Designing a nanobody against toluene monooxygenase

The target is toluene monooxygenase from Pseudomonadota, possibly just one domain of it: MALFPIIGRFEGDFVPHLCPVDTDDTMPVIAEKVAVHSVARRVPPNPDAQGYEVLVDGEVIAEDRTLGELNLAPLYWVDVRWKRA

The starting nanobody, numbered sequentially along its chain, is: QVQLVETGGGLVQPGGSLKLSCAASGSSISRYAMGWYRQAPGKQRELVATMFTDGGIWSEDSVKGRFTISRDNAKNTVYLQMNSLKPEDTAVYYCNAIDTDRNLEHYWGQGTQVTVSS

A model of the two together, with the target as the first chain:
């Protein structure tokens, strides 16, 4: 496991964040690390949501994938949004 | 506002070593994610290594095992120890500070030239 820098942005927030993540982090863990910068700040909480989902290049990434498995460049853009039913 | 000044660049032979220094003033380096970037002629600036505020580090695969980022908080200085230098490491090296609490606000040094040539 090793730290890795990504640029995270939550859907509806216009401000991206530099997020240190771990190469062993699964998608839900990454999503939480991104969401803490946006939810209850520029993005209202959503009490009906069943969690988050992570997108890379517009595609939802399966929750059991780790960051390291994606082979991303450093500072790659990672989008996070409320999980859709 | 942090100001950054790089020193330590120069001309070295392949296989040689250099240690770059980035002296910071105006704010403590411990408040920022500190990093080294490089830009070769005709290429985009790329992140080489970074040290997060908690001291964790990341370095790019092509330099892993050869380059080591470190800091000395008492001197408010970040270093890049570069070993086993190759011609492809030739670039201007920039020190960078990112304010993680203010999201992507970057502060840059002026750069220092590293040239690896036989």
């Amino acid at each position: 496991m090793a730290l890795f820098p990504i640029i995270g942005r939550f859907e509806g927030d216009f401000v991206p964040h530099l997020c240190p993540v771990d190469t062993d982090d699964t998608m839900p863990v990454i999503a939480e690390k991104v969401a803490v910068h946006s939810v209850a700040r520029r993005v209202p909480p959503n009490p009906d949501a069943q969690g988050y989902e992570v997108l890379v290049d517009g595609e939802v990434i399966a929750e059991d994938r780790t960051l390291g498995e994606l082979n991303l460049a450093p500072l790659y853009w990672v989008d996070v949004r409320w999980k859709r039913a | 506002q942090v100001q950054l000044v790089e020193t330590g660049g120069g001309l070295v032979q392949p296989g040689g070593s250099l240690k770059l220094s980035c002296a910071a003033s105006g704010s403590s380096i411990s408040r920022y994610a500190m990093g080294w970037y490089r830009q070769a002629p005709g290429k985009q600036r790329e992140l080489v290594a970074t040290m997060f505020t908690d001291g964790g580090i990341w370095s790019e695969d092509s330099v892993k095992g050869r380059f080591t980022i470190s800091r000395d908080n008492a001197k408010n200085t970040v270093y890049l120890q570069m070993n086993s230098l190759k011609p492809e490491d030739t670039a201007v090296y920039y020190c960078n500070a990112i304010d993680t609490d203010r999201n992507l606000e970057h502060y840059w040094g002026q750069g220092t030239q590293v040239t690896v040539s036989s």

Every structure and outcome here is a computed prediction, and none rests on measured binding.

Round 1. The binder's Thr100, in the CDR3 loop, only grazes Leu18 on a target strand. What happens with aspartate in place of Thr100? Prediction: Computed binding goes up, and this design becomes the current lead. Asp100 rests against the target's His17 and hydrogen-bonds to both that residue and the backbone of Leu18. The carboxylate is a good acceptor, and it probably turns a loose contact into a polar anchor.

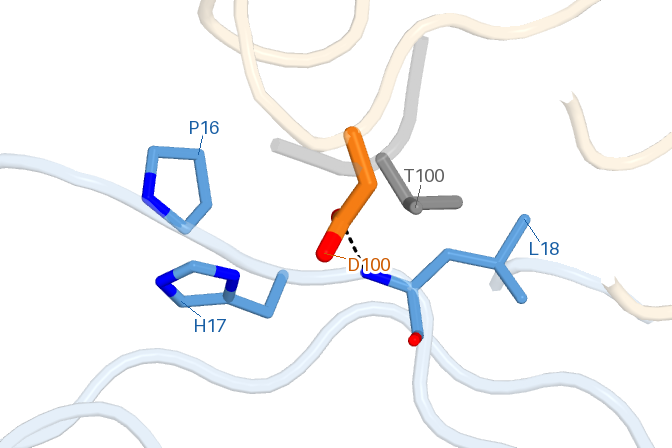
Aspartate in place of Thr100 beside the target's Pro16, His17 and Leu18, with the old side chain gray, the new one orange and target residues blue. These views use one predicted model apiece and draw its polar contacts as dashes; the discussion ignores those that don't recur across predictions.

Round 2. Also in CDR3, Asn103 brushes the target's Phe14, Val15 and Pro16. How does leucine in place of Asn103 fare? Prediction: Predicted affinity is about the same, so the current lead stays. Leu103 settles against the target's Val15, but this nonpolar contact apparently adds little by itself.

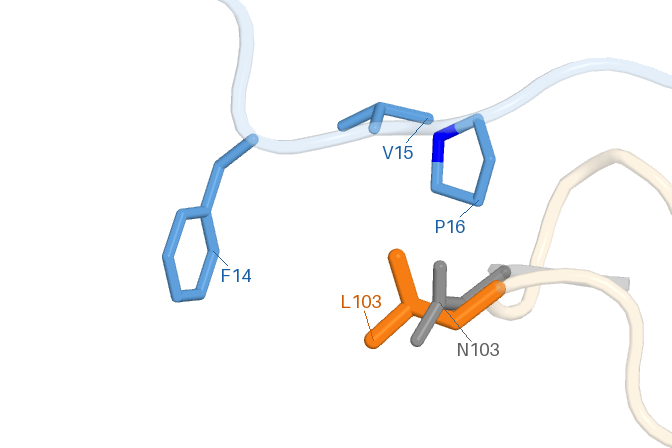
Leucine in place of Asn103, near the target's Phe14, Val15 and Pro16.

Round 3. Phe52, in CDR2, lies against the target's Leu3, Pro5, Leu18 and Pro20, while Asp100 bonds to His17 and Leu18. What follows from tryptophan in place of Phe52 and phenylalanine in place of Asp100? Prediction: The variant is a far poorer predicted binder, with no reliable placement on the target. The larger ring at 52 may crowd its site, and phenylalanine cannot make the aspartate's hydrogen bonds. Either could be responsible.

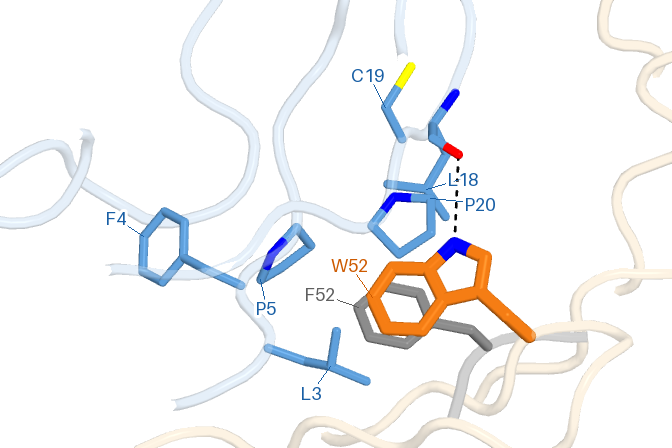
Tryptophan in place of Phe52, with the target's Leu3, Pro5, Leu18 and Pro20.

Round 4. The same binder positions change again, one from the target's leucine and proline patch and one from beside its His17. What about tyrosine in place of Phe52 and valine in place of Asp100? Prediction: Computed binding goes down sharply, and the complex cannot be modelled with confidence. Tyrosine brings a hydroxyl to a nonpolar surface and valine removes the carboxylate, so both are plausible causes.

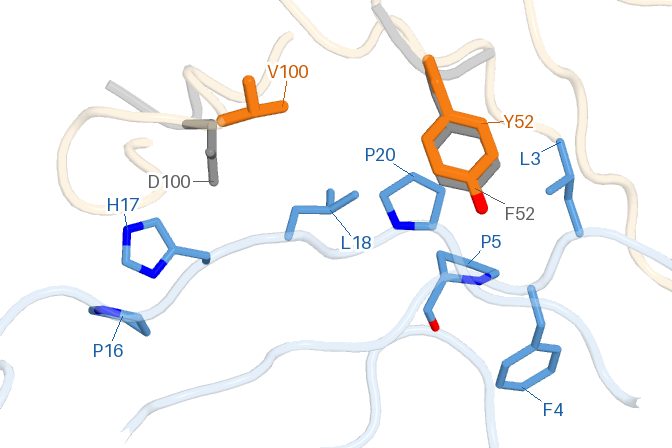
Tyrosine in place of Phe52 and valine in place of Asp100, with the target's Leu3, Pro5, His17, Leu18 and Pro20.

Round 5. Arg31 in CDR1 and Asp54 in CDR2 make no lasting contact, while Ile57 in CDR2 skims the target's Leu3 and Asn103 skims its Phe14 to Pro16. What comes of glutamate in place of Arg31, alanine in place of Asp54, threonine in place of Ile57 and leucine in place of Asn103? Prediction: The combination is expected to enhance affinity, and all four mutations enter the current lead. Leu103 again meets the target's Val15, Thr57 still skims Leu3, and the other two stay clear. Since Leu103 alone made little difference, the contacts do not explain the gain.

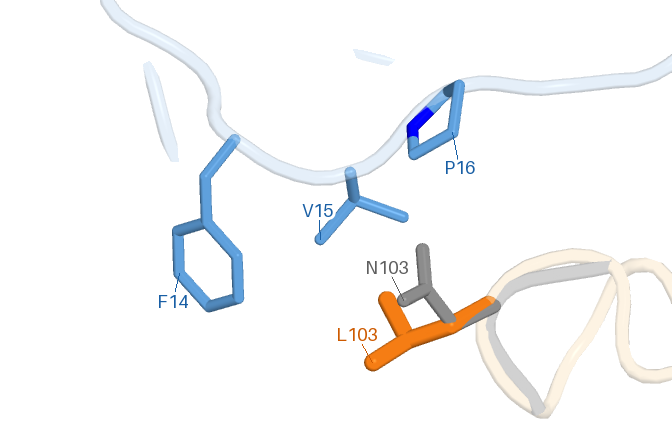
Leucine in place of Asn103, shown with the target's Phe14, Val15 and Pro16.

Round 6. Gly56, in CDR2, makes only faint contact with the target's Leu3. What does leucine in place of Gly56 do? Prediction: Predicted affinity decreases greatly, and the current lead stands. Leu56 does press against the target's Leu3, but the binder's Ile98 loses its contact with Leu18. The added bulk may shift the binder, or the loop may need a backbone shape that glycine allows. A new hydrophobic contact need not be a net gain.

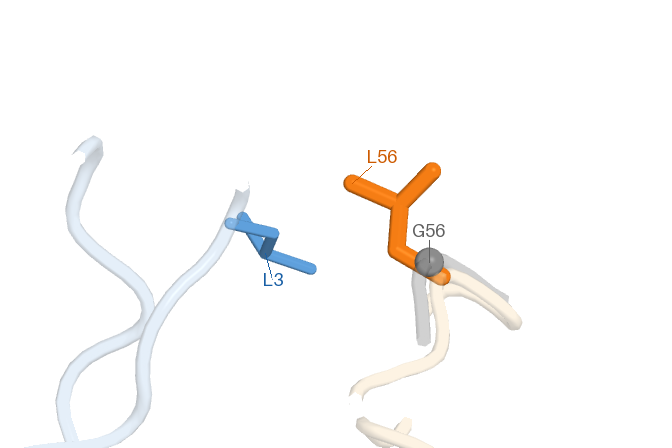
Leucine in place of Gly56, next to the target's Leu3.

Round 7. Phe52 covers the target's Leu3, Pro5, Leu18 and Pro20, and Thr57 lightly touches Leu3. How does the binder respond to lysine in place of Phe52 and serine in place of Thr57? Prediction: It is far inferior by the score and has no dependable pose. A flexible, charged side chain seems ill suited to such a nonpolar patch, though a contribution from the serine cannot be excluded.

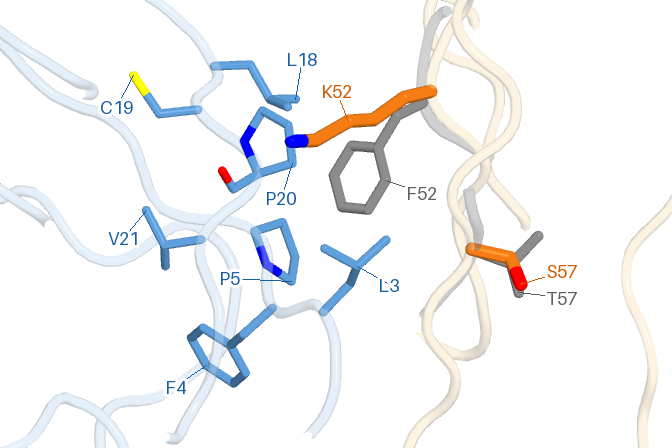
Lysine in place of Phe52 and serine in place of Thr57, with the target's Leu3, Pro5, Leu18 and Pro20.

Round 8. In CDR3, Asp100 bonds to the target's His17 and Leu18, and Leu104 nestles among its Ile7, Pro16, His17 and Leu18. What is the effect of lysine in place of Asp100 and valine in place of Leu104? Prediction: Computed binding goes down, and the pair is dropped. The binder adopts a different pose, with Lys100 just reaching the target's Val36 and Arg41, and Val104 its Glu32. Reversing a charge while shortening a hydrophobic side chain probably loosens the hold of CDR3 on the original site.

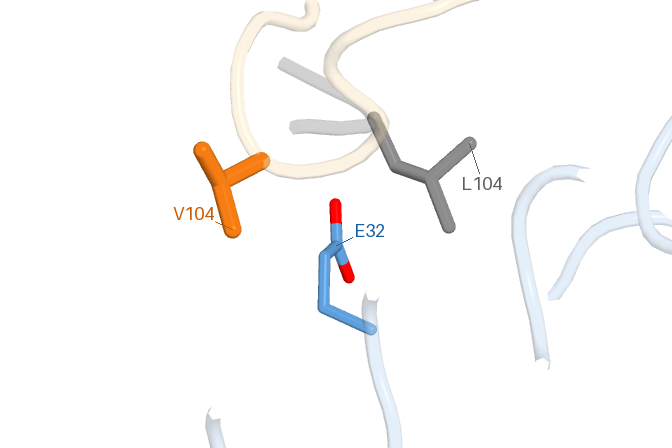
Valine in place of Leu104, near the target's Glu32.

Round 9. The ring of Phe52 spans the target's Leu3, Pro5, Leu18 and Pro20. What happens with valine in place of Phe52 as the only mutation? Prediction: This is a much poorer predicted binder, and no convincing complex emerges. Valine is nonpolar too, but probably too short to cover the patch. Hydrophobicity alone does not appear to suffice here.

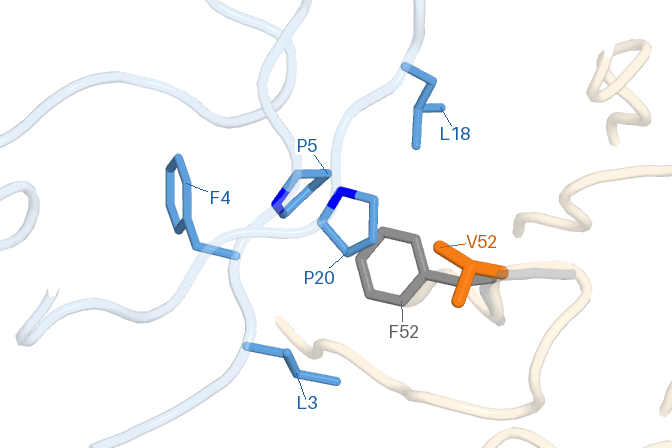
Valine in place of Phe52, with the target's Leu3, Pro5, Leu18 and Pro20.

Round 10. Thr50, in CDR2, rests on the target's Pro5, which is also part of the patch under Phe52. What results from serine in place of Thr50 and tyrosine in place of Phe52? Prediction: The pair is expected to reduce affinity greatly, and the pose becomes uncertain. Serine removes a methyl group and tyrosine adds a hydroxyl, which may make the surface facing the target's Pro5 too polar. Neither is tested alone.

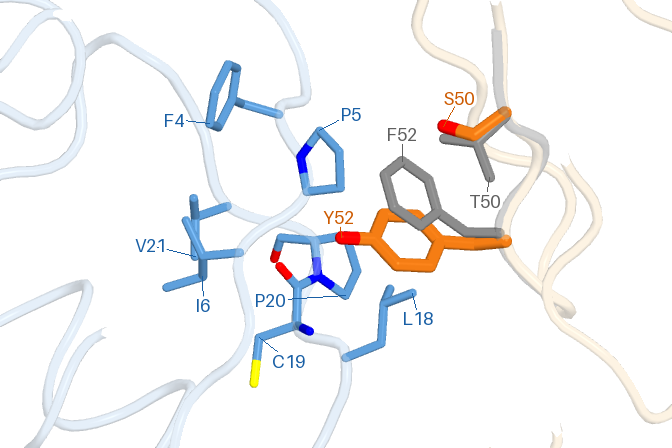
Serine in place of Thr50 and tyrosine in place of Phe52, with the target's Phe4, Pro5, Leu18 and Pro20.

Round 11. Thr50 touches the target's Pro5, and Leu104 its Ile7, Pro16, His17 and Leu18. What about serine in place of Thr50 with arginine in place of Leu104? Prediction: Predicted affinity decreases steeply, with no trustworthy binding mode. Burying arginine's charge among largely nonpolar residues would be costly, but the serine also appears in the previous round and may share the blame.

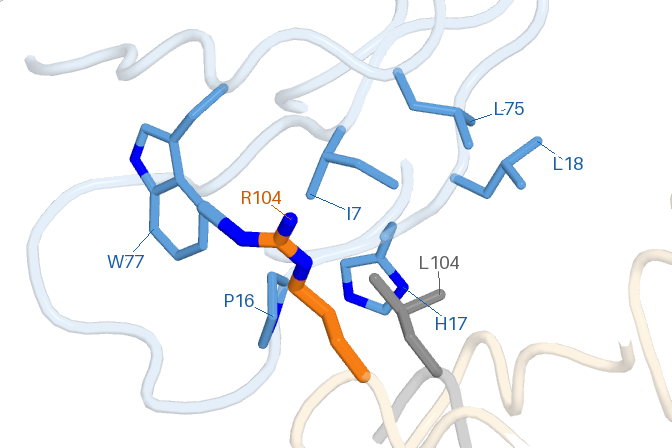
Arginine in place of Leu104, with the target's Ile7, Pro16, His17 and Leu18.

Round 12. Trp58, in CDR2, lies across the target's Leu3, Phe4, Pro5 and Pro74, sharing Leu3 and Pro5 with the binder's Phe52. How do leucine in place of Phe52 and valine in place of Trp58 fare? Prediction: Computed binding goes down a long way, and the binder cannot be placed reliably. Flat rings stack well against prolines, and losing both probably strips away much of the packing.

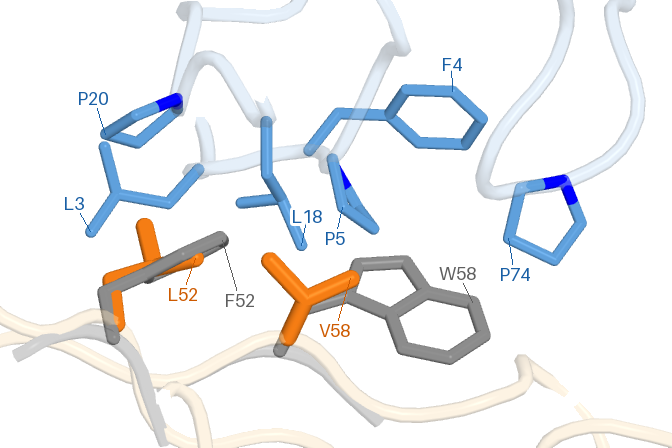
Leucine in place of Phe52 and valine in place of Trp58, with the target's Leu3, Phe4, Pro5, Leu18 and Pro74.

Round 13. Phe52 still sits on the target's Leu3, Pro5, Leu18 and Pro20. What does tryptophan in place of Phe52 do on its own? Prediction: The design is far inferior by the score and lacks a settled pose. Aromatic character is evidently not enough, and the double ring may be the wrong size or shape. This mutation could account for round 3 by itself.

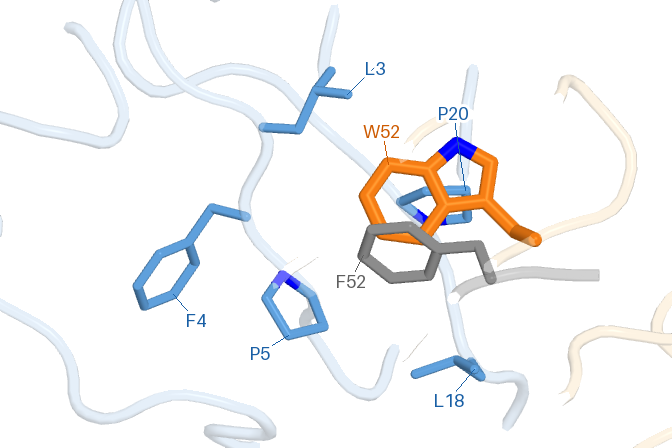
Tryptophan in place of Phe52, beside the target's Leu3, Phe4, Pro5, Leu18 and Pro20.

Round 14. At that same patch of target leucines and prolines, what comes of leucine in place of Phe52, with Trp58 retained? Prediction: Predicted affinity again decreases greatly, leaving no credible complex. Round 12 therefore says little about Trp58. With valine, leucine and tryptophan each unfavorable alone, the site seems to need both the flatness and the size of a phenyl ring.

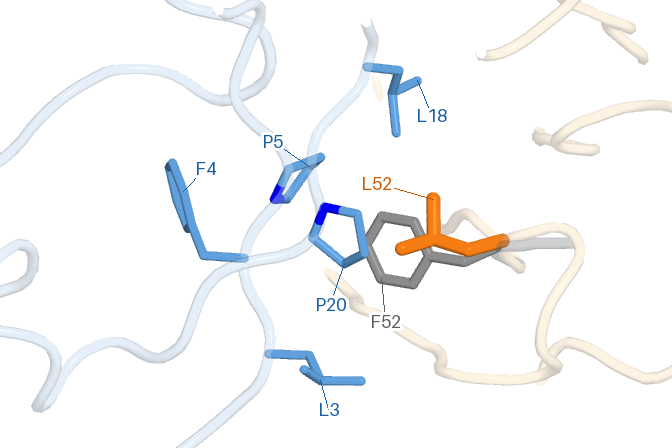
Leucine in place of Phe52, beside the target's Leu3, Phe4, Pro5, Leu18 and Pro20.

Round 15. Glu31 has no steady partner. Trp58 contacts the target's Leu3, Phe4, Pro5 and Pro74, Leu103 its Val15, and Leu104 its Ile7 and Pro16 to Leu18. What follows from threonine in place of Glu31, tyrosine in place of Trp58, asparagine in place of Leu103 and alanine in place of Leu104? Prediction: The result is a poorer predicted binder and is set aside. Thr31 stays clear and Asn103 still meets the target's Val15, but Tyr58 misses Leu3 and Ala104 only grazes Pro16 to Leu18. The binder's Asp100 trades its former contacts for a backbone hydrogen bond to the target's His17, and its Tyr37 now reaches Leu75. Thinner packing and a weakened anchor probably outweigh these gains, though no one mutation is isolated.

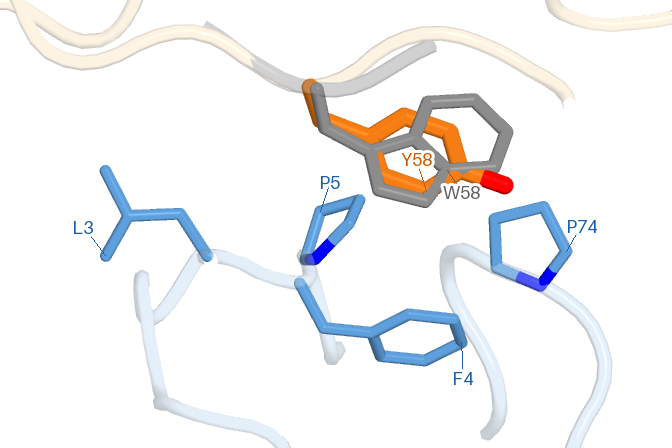
Tyrosine in place of Trp58, with the target's Leu3, Phe4, Pro5 and Pro74.

Round 16. Ile29, in CDR1, has no steady contact with the target, and Thr50 rests on its Pro5. What happens with valine in place of Ile29 and leucine in place of Thr50? Prediction: Computed binding goes up greatly, and both mutations join the current lead. Val29 remains off the interface, while Leu50 keeps the contact with the target's Pro5. A larger, fully nonpolar side chain may cover the proline better, but an indirect effect of Val29 is also possible.

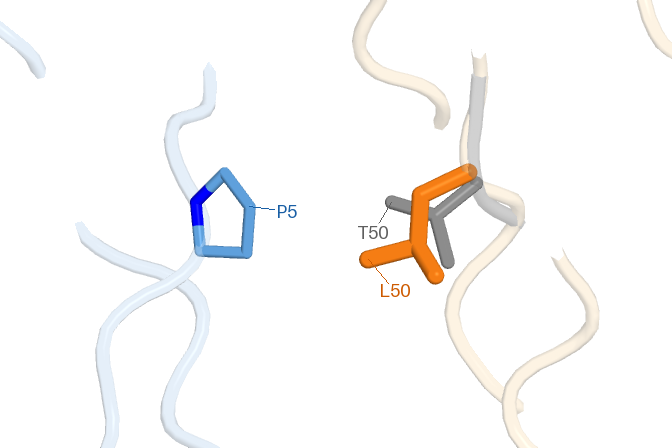
Leucine in place of Thr50, against the target's Pro5.

Round 17. Leu50 now lies on the target's Pro5, and Asp100 still bonds to its His17 and Leu18. What is the effect of threonine in place of Leu50 and threonine in place of Asp100? Prediction: These reversions are expected to reduce affinity severely, and no reliable pose is found. Less packing and lost hydrogen bonds are likely reasons. Yet the starting design docks with both threonines, so the other mutations it has acquired may matter too.

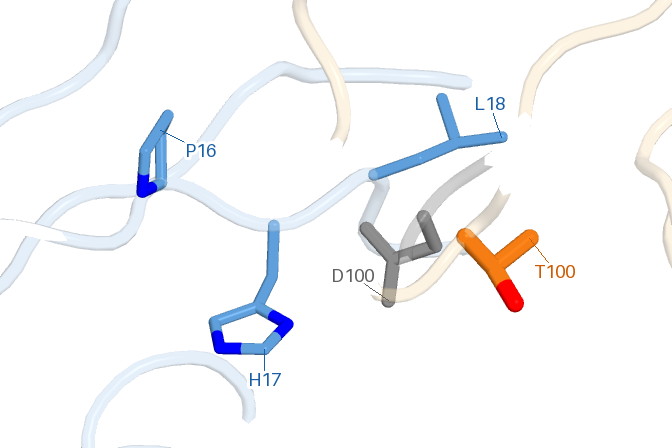
Threonine in place of Asp100, with the target's Pro16, His17 and Leu18.

Round 18. Thr53, in CDR2, makes no lasting contact with the target. How does isoleucine in place of Thr53 fare? Prediction: Computed binding is essentially unchanged, and the current lead is kept. Ile53 also stays away from the target, which probably explains why this position is more forgiving than its neighbor Phe52.

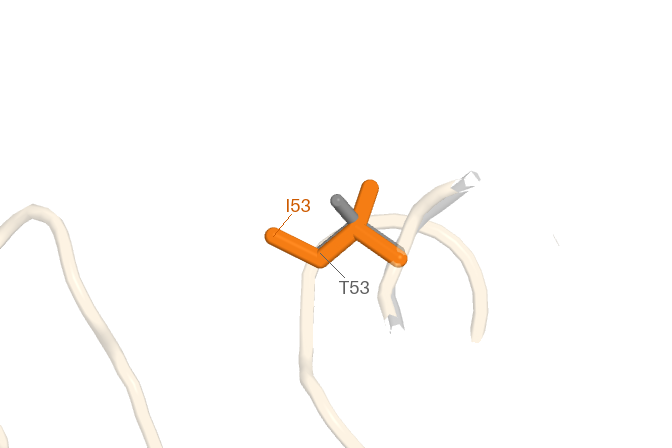
Isoleucine in place of Thr53, with no target residue close enough to be drawn.

The best design overall comes from round 16. It is a far better predicted binder than the start, has a confidently modelled interface, and carries Val29, Glu31, Leu50, Ala54, Thr57, Asp100 and Leu103.

Its sequence is: QVQLVETGGGLVQPGGSLKLSCAASGSSVSEYAMGWYRQAPGKQRELVALMFTAGGTWSEDSVKGRFTISRDNAKNTVYLQMNSLKPEDTAVYYCNAIDDDRLLEHYWGQGTQVTVSS

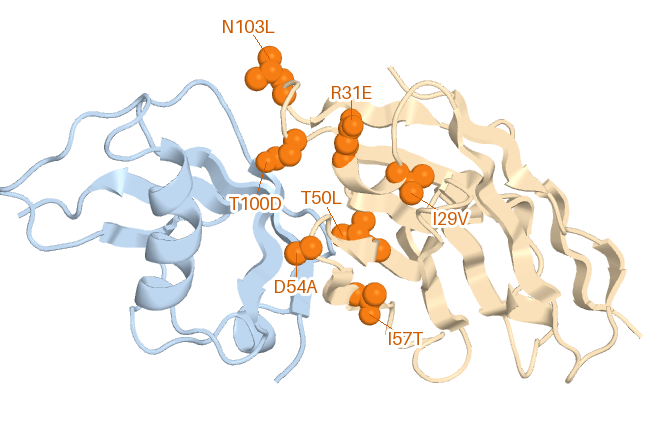
The final complex, with the target pale blue, the binder pale orange and side chains that differ from the start as orange spheres.

For this target, the predictions favor a mostly nonpolar binding face with a polar anchor. The clearest preference is for phenylalanine at binder position 52, over the target's Leu3, Pro5, Leu18 and Pro20. At 100 they favor aspartate, hydrogen-bonded to the target's His17 and the backbone of Leu18.

On evidence from combined mutations, they also favor leucine at 50 against the target's Pro5, tryptophan at 58 across its Phe4, Pro5 and Pro74, and leucine at 104 among its Ile7, Pro16, His17 and Leu18. The binder's framework Leu47, never varied, covers the target's Pro74 and Leu75, while positions 53 and 103 appear tolerant. The predictions argue against replacing Phe52, adding bulk at Gly56, giving up the carboxylate at 100, and putting a small or charged side chain at 104.